Designing a minibinder against prolactin-2A1-like

The target is prolactin-2A1-like from Nannospalax galili.

Target sequence: MLLSLSQPCAGTLLLLLVTNVLLGKNTASDPVCYMWSNRCHLSFSDHFSQAVTVSQEIRDQVTDTFTEFDKQYTQDLEFNDRVPTCHTSSLAVPEKEEEAQQMKPVILLKLTHTLLGAWTNPLQHLVEEMGSLQGAPAALLSNATEIEENHKGLLEGVRKLIRRVEDKENKNYPAWSGLESLQSDNEDTRLFAFYNLFRCLIKDSETATTHLKHLRCQMDPYSEC

Starting binder sequence: KKLTLKQAIDMGEFMVKYFKGELKEAGNDDEEIKEIIDELKFLIAKAKKTGDHEELEEYKASL

Predicted complex (target, then binder):
Amino acid sequence: MLLSLSQPCAGTLLLLLVTNVLLGKNTASDPVCYMWSNRCHLSFSDHFSQAVTVSQEIRDQVTDTFTEFDKQYTQDLEFNDRVPTCHTSSLAVPEKEEEAQQMKPVILLKLTHTLLGAWTNPLQHLVEEMGSLQGAPAALLSNATEIEENHKGLLEGVRKLIRRVEDKENKNYPAWSGLESLQSDNEDTRLFAFYNLFRCLIKDSETATTHLKHLRCQMDPYSEC
Amino acid sequence: KKLTLKQAIDMGEFMVKYFKGELKEAGNDDEEIKEIIDELKFLIAKAKKTGDHEELEEYKASL
């Protein structure tokens, strides 16, 4: 008999799996508070710590996804020599740490919100168009989806912070015009559109992470800075 | 990381705005939030007057 009728072996494995899931859920960030609800009893400092954590996860996910994309599709195409053209370059966001540290927190948070919001449209299309890549691994497709979902969560969290300090939110993001290139019949044009999108997203996710880390440090200078 | 006086006051004022928004969401009827706002305002005023923002930093880091 391959498995006895005894529950101890099967039940022990299920209990260990359930315990690990429950303990991970209880020791990880609260999934409801990951959506930045004030009804989750999240402290003020926890809001910024959670924002930093999610922004770092996005930055790492984008970097890893770009690395896999480049290895499979573009590493032999000399795209690295070209300066990226980013739709967000029209935003006057501080990229230097020292410059960001001298801004008023409400101004820096509003710039960070605008920077993140500018990526809603490109990320939706990235997820939709990634399937058009010949031989795209399932992992590449799932990574793009996960990046968009984490970005939605971060953007909602930042938006909730802004709603507490402002009566209105600004949704005037720089327009992204990259969709036609993502859908191009010319393969080199299409591959460069993805390449440029990833390089711009890496840059902007790093900038957003830098902003959020400085806000956390300005709120709590005794924390990890 | 030691903040400048300006940085400490600017973040304190941001937090006052934030907690005023929280109070408004609670229907203006949350005594704990009112106490946080009052203490932040007091410590901001003290920091502006004296130049010593250590109490403000300790208090806002506790929130």

Every structure and every effect on binding described here is a computer prediction, not a measurement.

The first variant changes binder lysine 1 to phenylalanine and alanine 61 to methionine, which is predicted to harm binding. In the N-terminal loop, Phe1 keeps lysine's contact with the target's Cys225 and adds Cys217 and Pro221. In helix 3, Met61 stays against the target's Tyr222 but trades Asp220 for Pro221, while binder Asp10 leaves target Lys104. The added packing does not explain the setback, and the starting design remains the baseline.

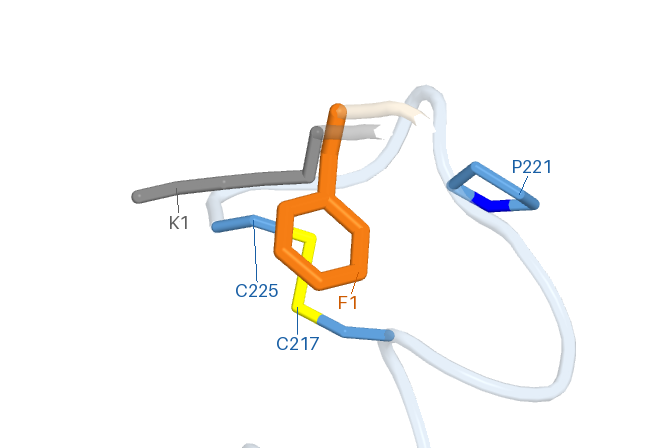
Lysine 1 to phenylalanine beside target Cys217, Pro221 and Cys225, with the old side chain gray, the new one orange and the target's residues blue. These views use one predicted model apiece and draw its polar contacts as dashes; the discussion ignores those that don't recur across predictions.

If binder methionine 11 goes to asparagine and methionine 15 to leucine, binding is expected to fall sharply. In the baseline, these helix 1 methionines lie against the target, Met11 on Pro105, Gln218 and Met219, and Met15 on Phe44. The variant has no reliable pose. A short polar asparagine probably suits this greasy surface poorly, though the branched leucine could also contribute.

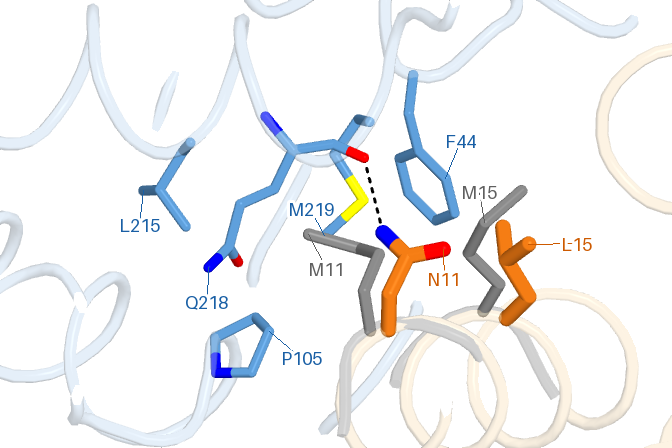
Methionine 11 to asparagine and methionine 15 to leucine, with target Phe44, Pro105, Leu215, Gln218 and Met219.

Binder lysine 60 to serine is a predicted regression from the baseline. The lysine, in helix 3, hydrogen bonds to the backbone of the target's Gln218. Serine loses that bond and only grazes target Met219, and the binder shifts position. The contacts do not settle whether the lost bond or something about serine itself is responsible.

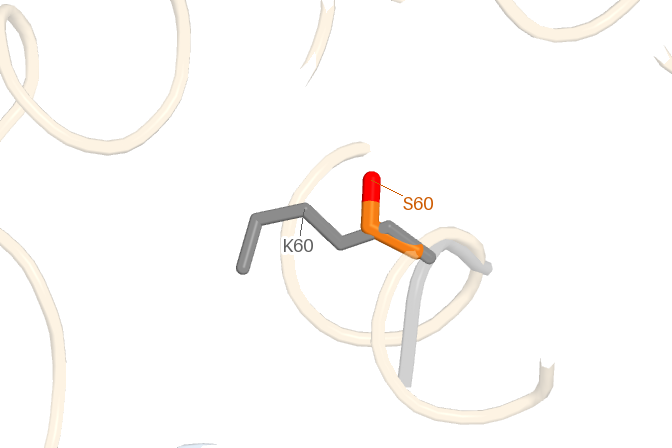
Lysine 60 to serine, with the old binder overlaid on the new pose.

For binding to the target, changing binder lysine 1 to methionine and glutamate 39 to lysine is computed to be beneficial. Met1 touches the target's Cys217 as well as Cys225 and makes a backbone hydrogen bond with Pro221. Elsewhere, binder Met11 reaches target Leu215, and binder Glu25 forms a salt bridge with target Arg164. A flexible nonpolar side chain plausibly suits the cysteines. Position 39, in helix 2, has no lasting target contact either way, but an indirect effect is possible. Both substitutions enter the baseline.

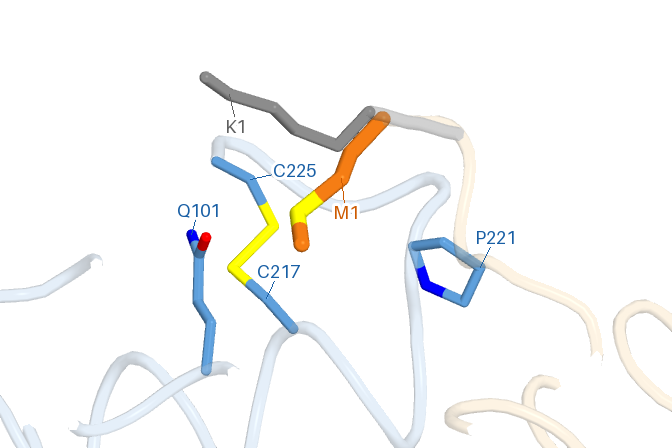
Lysine 1 to methionine, with target Gln101, Cys217, Pro221 and Cys225.

With binder glutamate 22 changed to aspartate and glutamate 25 to lysine, predicted binding goes down. Both helix 1 positions face the target's Arg164. Asp22 forms a salt bridge where glutamate rested against the arginine, Lys25 gives up a salt bridge for simple packing, and binder Tyr18 gains a hydrogen bond to the same residue. Placing a positive charge beside arginine may be the cost, although the shorter acid is not tested alone.

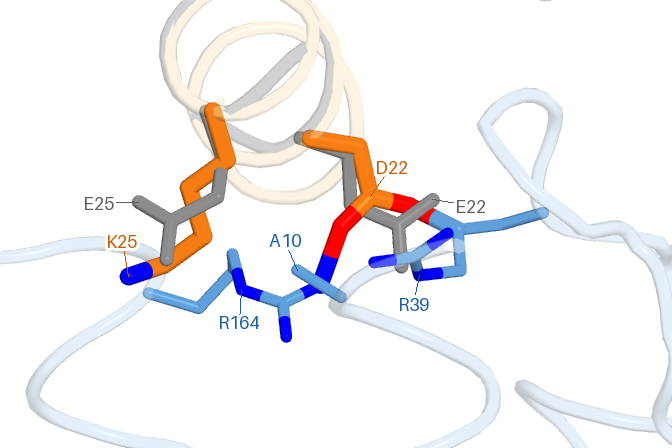
Glutamate 22 to aspartate and glutamate 25 to lysine, with target Ala10, Arg39 and Arg164 and the old binder overlaid on the new pose.

Binder glutamate 58 to tryptophan, together with lysine 60 to threonine, is modelled as a step back from the baseline. Glu58 lies against the target's Tyr222, which the larger tryptophan hardly reaches. Thr60 loses the hydrogen bond to target Gln218 and only brushes Met219, while binder Met11 leaves target Leu215. Helix 3 appears to sit less snugly, and either substitution could be the cause.

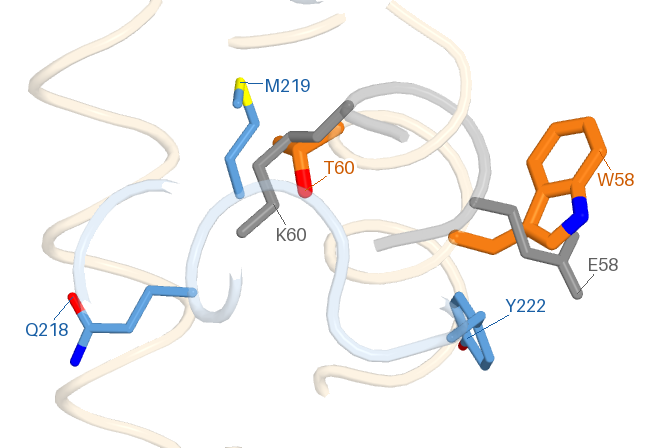
Glutamate 58 to tryptophan and lysine 60 to threonine, with target Gln218, Met219 and Tyr222.

Changing binder leucine 63 to tyrosine is predicted to be harmful to binding. This C-terminal residue keeps its backbone hydrogen bond with the target's Phe44, adds another with Ser45 and now packs against Trp36. Binder Lys60 also bonds to the backbone of target Met219, but binder Met11 loses target Leu215. The contacts are mostly gains and leave the result unexplained.

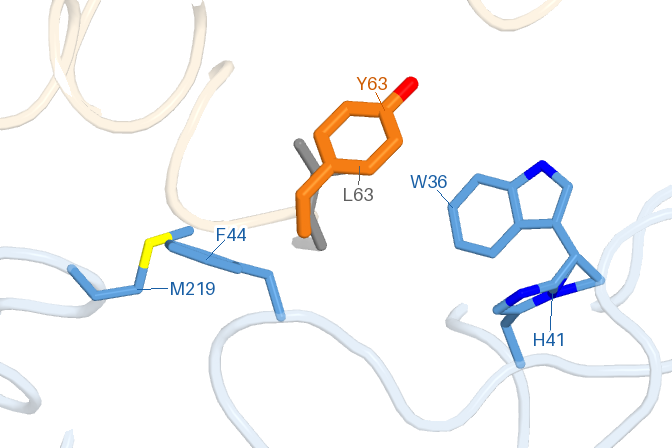
Leucine 63 to tyrosine, with target Trp36, His41, Phe44 and Met219.

If binder glutamate 25 becomes leucine and glutamate 57 becomes asparagine, binding is expected to go up. Leu25 packs against the target's Arg164 in place of the salt bridge, so that bridge seems dispensable. Leucine can cover the arginine's hydrocarbon stem without the like charge that lysine brings. In helix 3, Asn57 keeps the contact with target Pro221 and adds Tyr222, and losing a negative charge may help near the target's acidic Asp220. The credit cannot be divided, and both substitutions join the baseline.

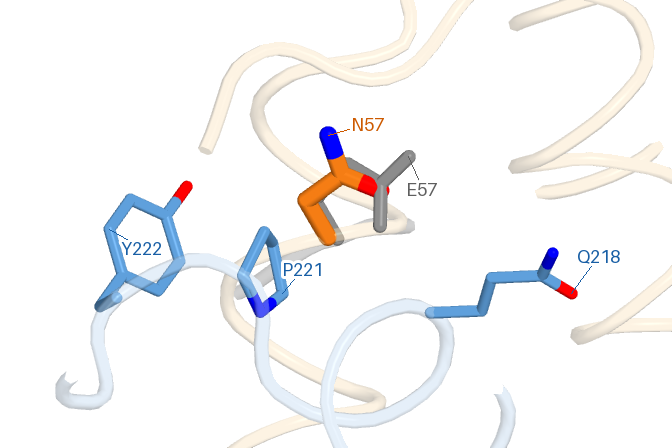
Glutamate 57 to asparagine, with target Gln218, Pro221 and Tyr222.

Binder glutamate 54 to valine with leucine 63 to tryptophan is a large predicted regression. In the baseline, Glu54 in helix 3 both packs against and hydrogen bonds to the target's Tyr222, and Leu63 makes backbone bonds with target Phe44 and Ser45. The variant cannot be placed with confidence. Valine's side chain cannot hydrogen bond, and tryptophan, like tyrosine before it, may be a poor shape for the C-terminus.

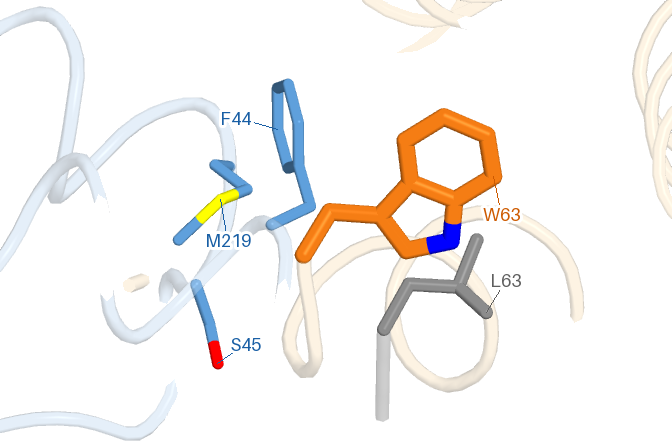
Leucine 63 to tryptophan, overlaid on the baseline pose, with target Phe44, Ser45 and Met219.

For binding, changing binder methionine 1 to glutamine and asparagine 57 to glutamine is computed to be very harmful. No dependable pose emerges. In the baseline, both residues meet the target's C-terminal region, Met1 at Cys217, Pro221 and Cys225, and Asn57 at Pro221 and Tyr222. Glutamine makes the first position polar and the second longer, and either change might spoil the fit.

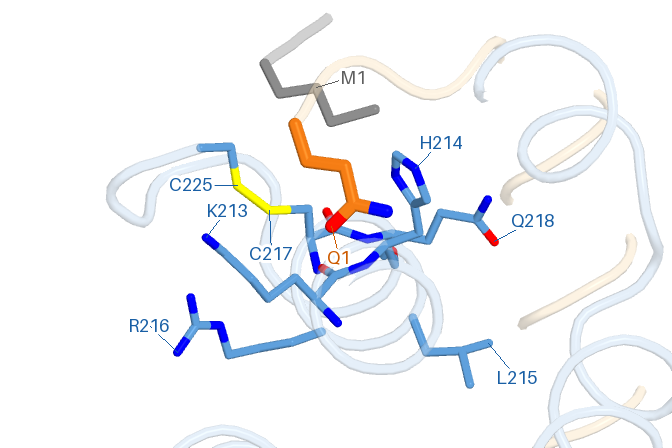
Methionine 1 to glutamine, overlaid on the baseline pose, with target Lys213 through Gln218 and Cys225.

When binder lysine 60 is changed to alanine, predicted binding goes up. Alanine gives up the hydrogen bond to the target's Gln218 and scarcely touches Met219, but helix 1 rearranges its contacts. Binder Gln7 gains a backbone hydrogen bond to target Gln218, while binder Phe14 and Tyr18 reach target Met219 and Val165, respectively. In exchange, binder Met11 leaves target Pro105 and Leu215, and Phe14 leaves target Phe48. The lysine's bond is evidently not essential. Alanine favors helices more than serine or threonine does, which may explain the difference, though those were tried on earlier baselines. Ala60 is carried forward.

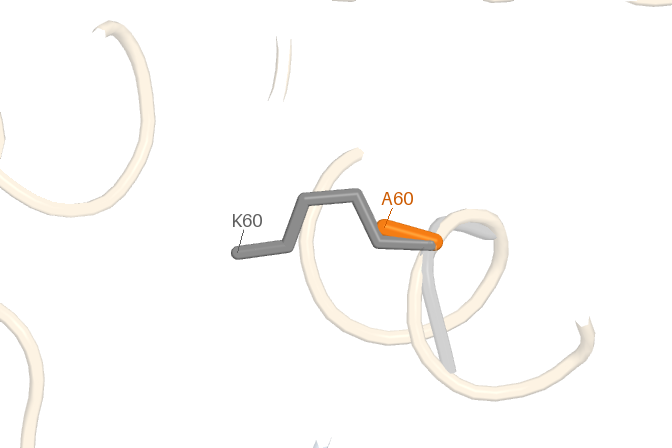
Lysine 60 to alanine, with the old binder overlaid on the new pose.

Binder methionine 1 to arginine, paired with glutamate 54 to arginine, is modelled as a steep decline from the baseline. Arg1 has no stable hold on the target, whereas methionine touches Cys217, Pro221 and Cys225. Arg54 loses the hydrogen bond to target Tyr222 and only skims it. The binder shifts, and its Asp10, Met15 and Tyr18 lose contacts while Met11 and Phe14 gain others. Weakening the grip on the target's tail from two sides probably unsettles the pose.

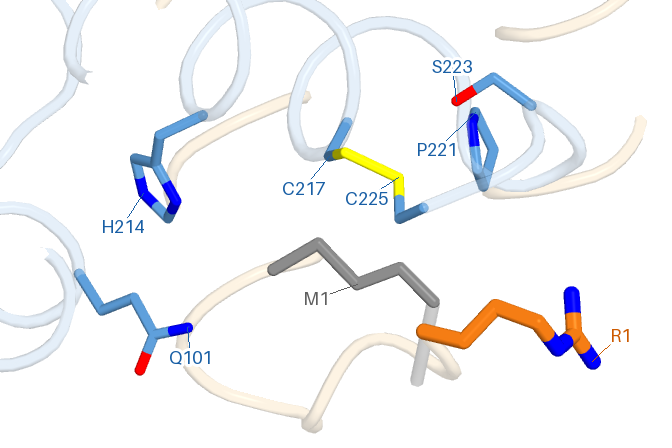
Methionine 1 to arginine, with target Gln101, His214, Cys217, Pro221, Ser223 and Cys225.

Changing binder lysine 17 to arginine and alanine 60 to glutamate is predicted to be highly detrimental to binding, and leaves no trustworthy pose. In the baseline, Lys17 in helix 1 lies against the target's Val165, and Ala60 sits just off Met219. Arginine keeps the charge but adds bulk, while glutamate puts an acid near target Asp220. The glutamate is the more drastic change, but neither is tested alone.

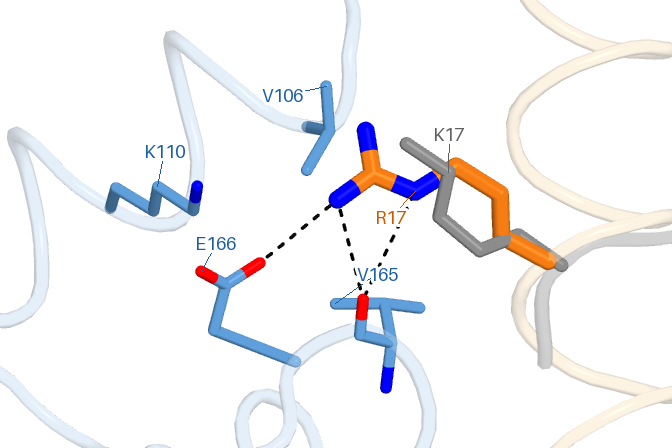
Lysine 17 to arginine, with target Val106, Lys110, Val165 and Glu166.

If binder glutamate 32 goes to isoleucine and glutamate 58 to glutamine, binding is expected to drop substantially. In helix 2, Ile32 exchanges a hydrogen bond to the backbone of the target's Asn38 for packing on Trp36. Gln58 no longer holds target Tyr222. Binder Phe14 and Tyr18 gain contacts, but Met15, Asn57 and Leu63 lose packing on target Met219, Pro221 and Phe44, respectively. The glutamates may help position the binder at the edges of the site.

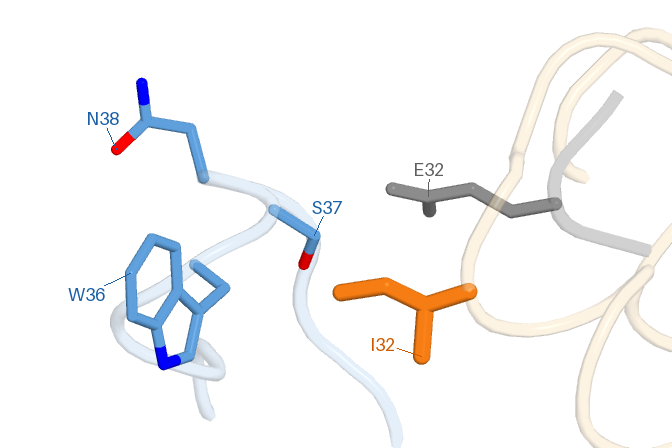
Glutamate 32 to isoleucine, with target Trp36, Ser37 and Asn38.

Binder phenylalanine 19 to threonine with asparagine 57 to leucine is a major predicted regression, with no convincing pose. In the baseline, Phe19 in helix 1 packs against the target's aromatic Trp36 and Phe44, a surface that threonine is probably too small to cover. Leu57 also replaces a compact polar residue beside target Pro221 and Tyr222, so the loss may come from either site.

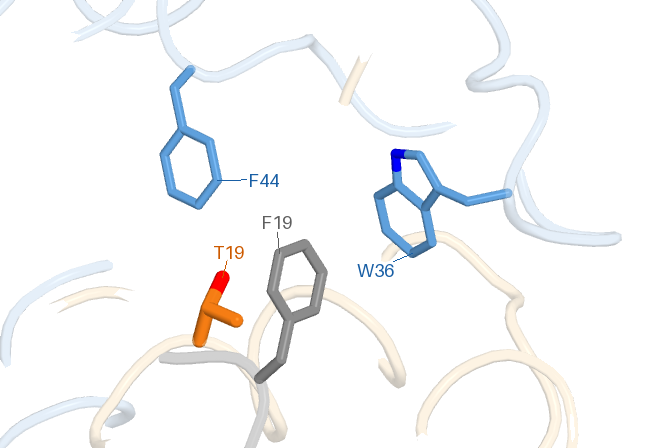
Phenylalanine 19 to threonine, overlaid on the baseline pose, with target Trp36 and Phe44.

The best design overall carries lysine 1 to methionine, glutamate 25 to leucine, glutamate 39 to lysine, glutamate 57 to asparagine and lysine 60 to alanine. It is predicted to bind far better than the starting design, with a confidently modelled interface.

Final binder sequence: MKLTLKQAIDMGEFMVKYFKGELKLAGNDDEEIKEIIDKLKFLIAKAKKTGDHEELNEYAASL

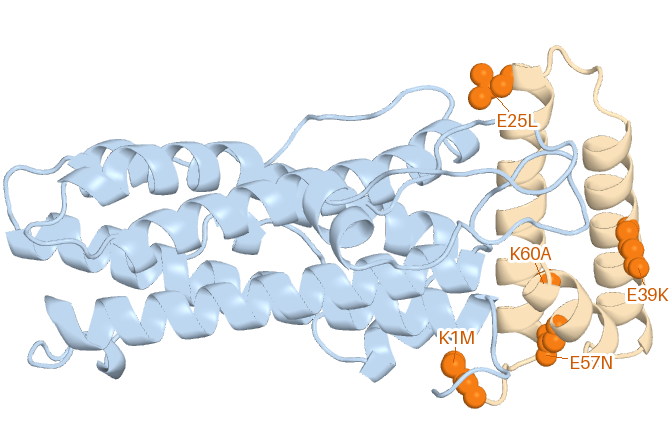
The final complex, with the target pale blue, the binder pale orange and side chains that differ from the start as orange spheres.

The predictions favor a hydrophobic face on binder helix 1, with Met11, Phe14, Met15, Tyr18 and Phe19 covering the target's Trp36, Phe44, Pro105, Val106, Leu109, Leu161, Val165 and Met219. Beside target Arg164, they favor binder Glu22 with a nonpolar Leu25. The target's C-terminal region is best met by a flexible, nonpolar methionine at binder position 1, a small alanine at 60, and the polar Glu54, Asn57 and Glu58 around target Tyr222. Binder Glu32 and Leu63 hold the edge near target Asn38 and Phe44.

On the binder, the predictions argue directly against serine at 60 and tyrosine at 63. Paired substitutions suggest, less firmly, avoiding small polar residues at 11 and 19, aromatic, polar or charged residues at 1, a positive charge at 25, an acid at 60, and replacements for the polar residues around target Tyr222. Extra contacts alone do not guarantee better predicted binding.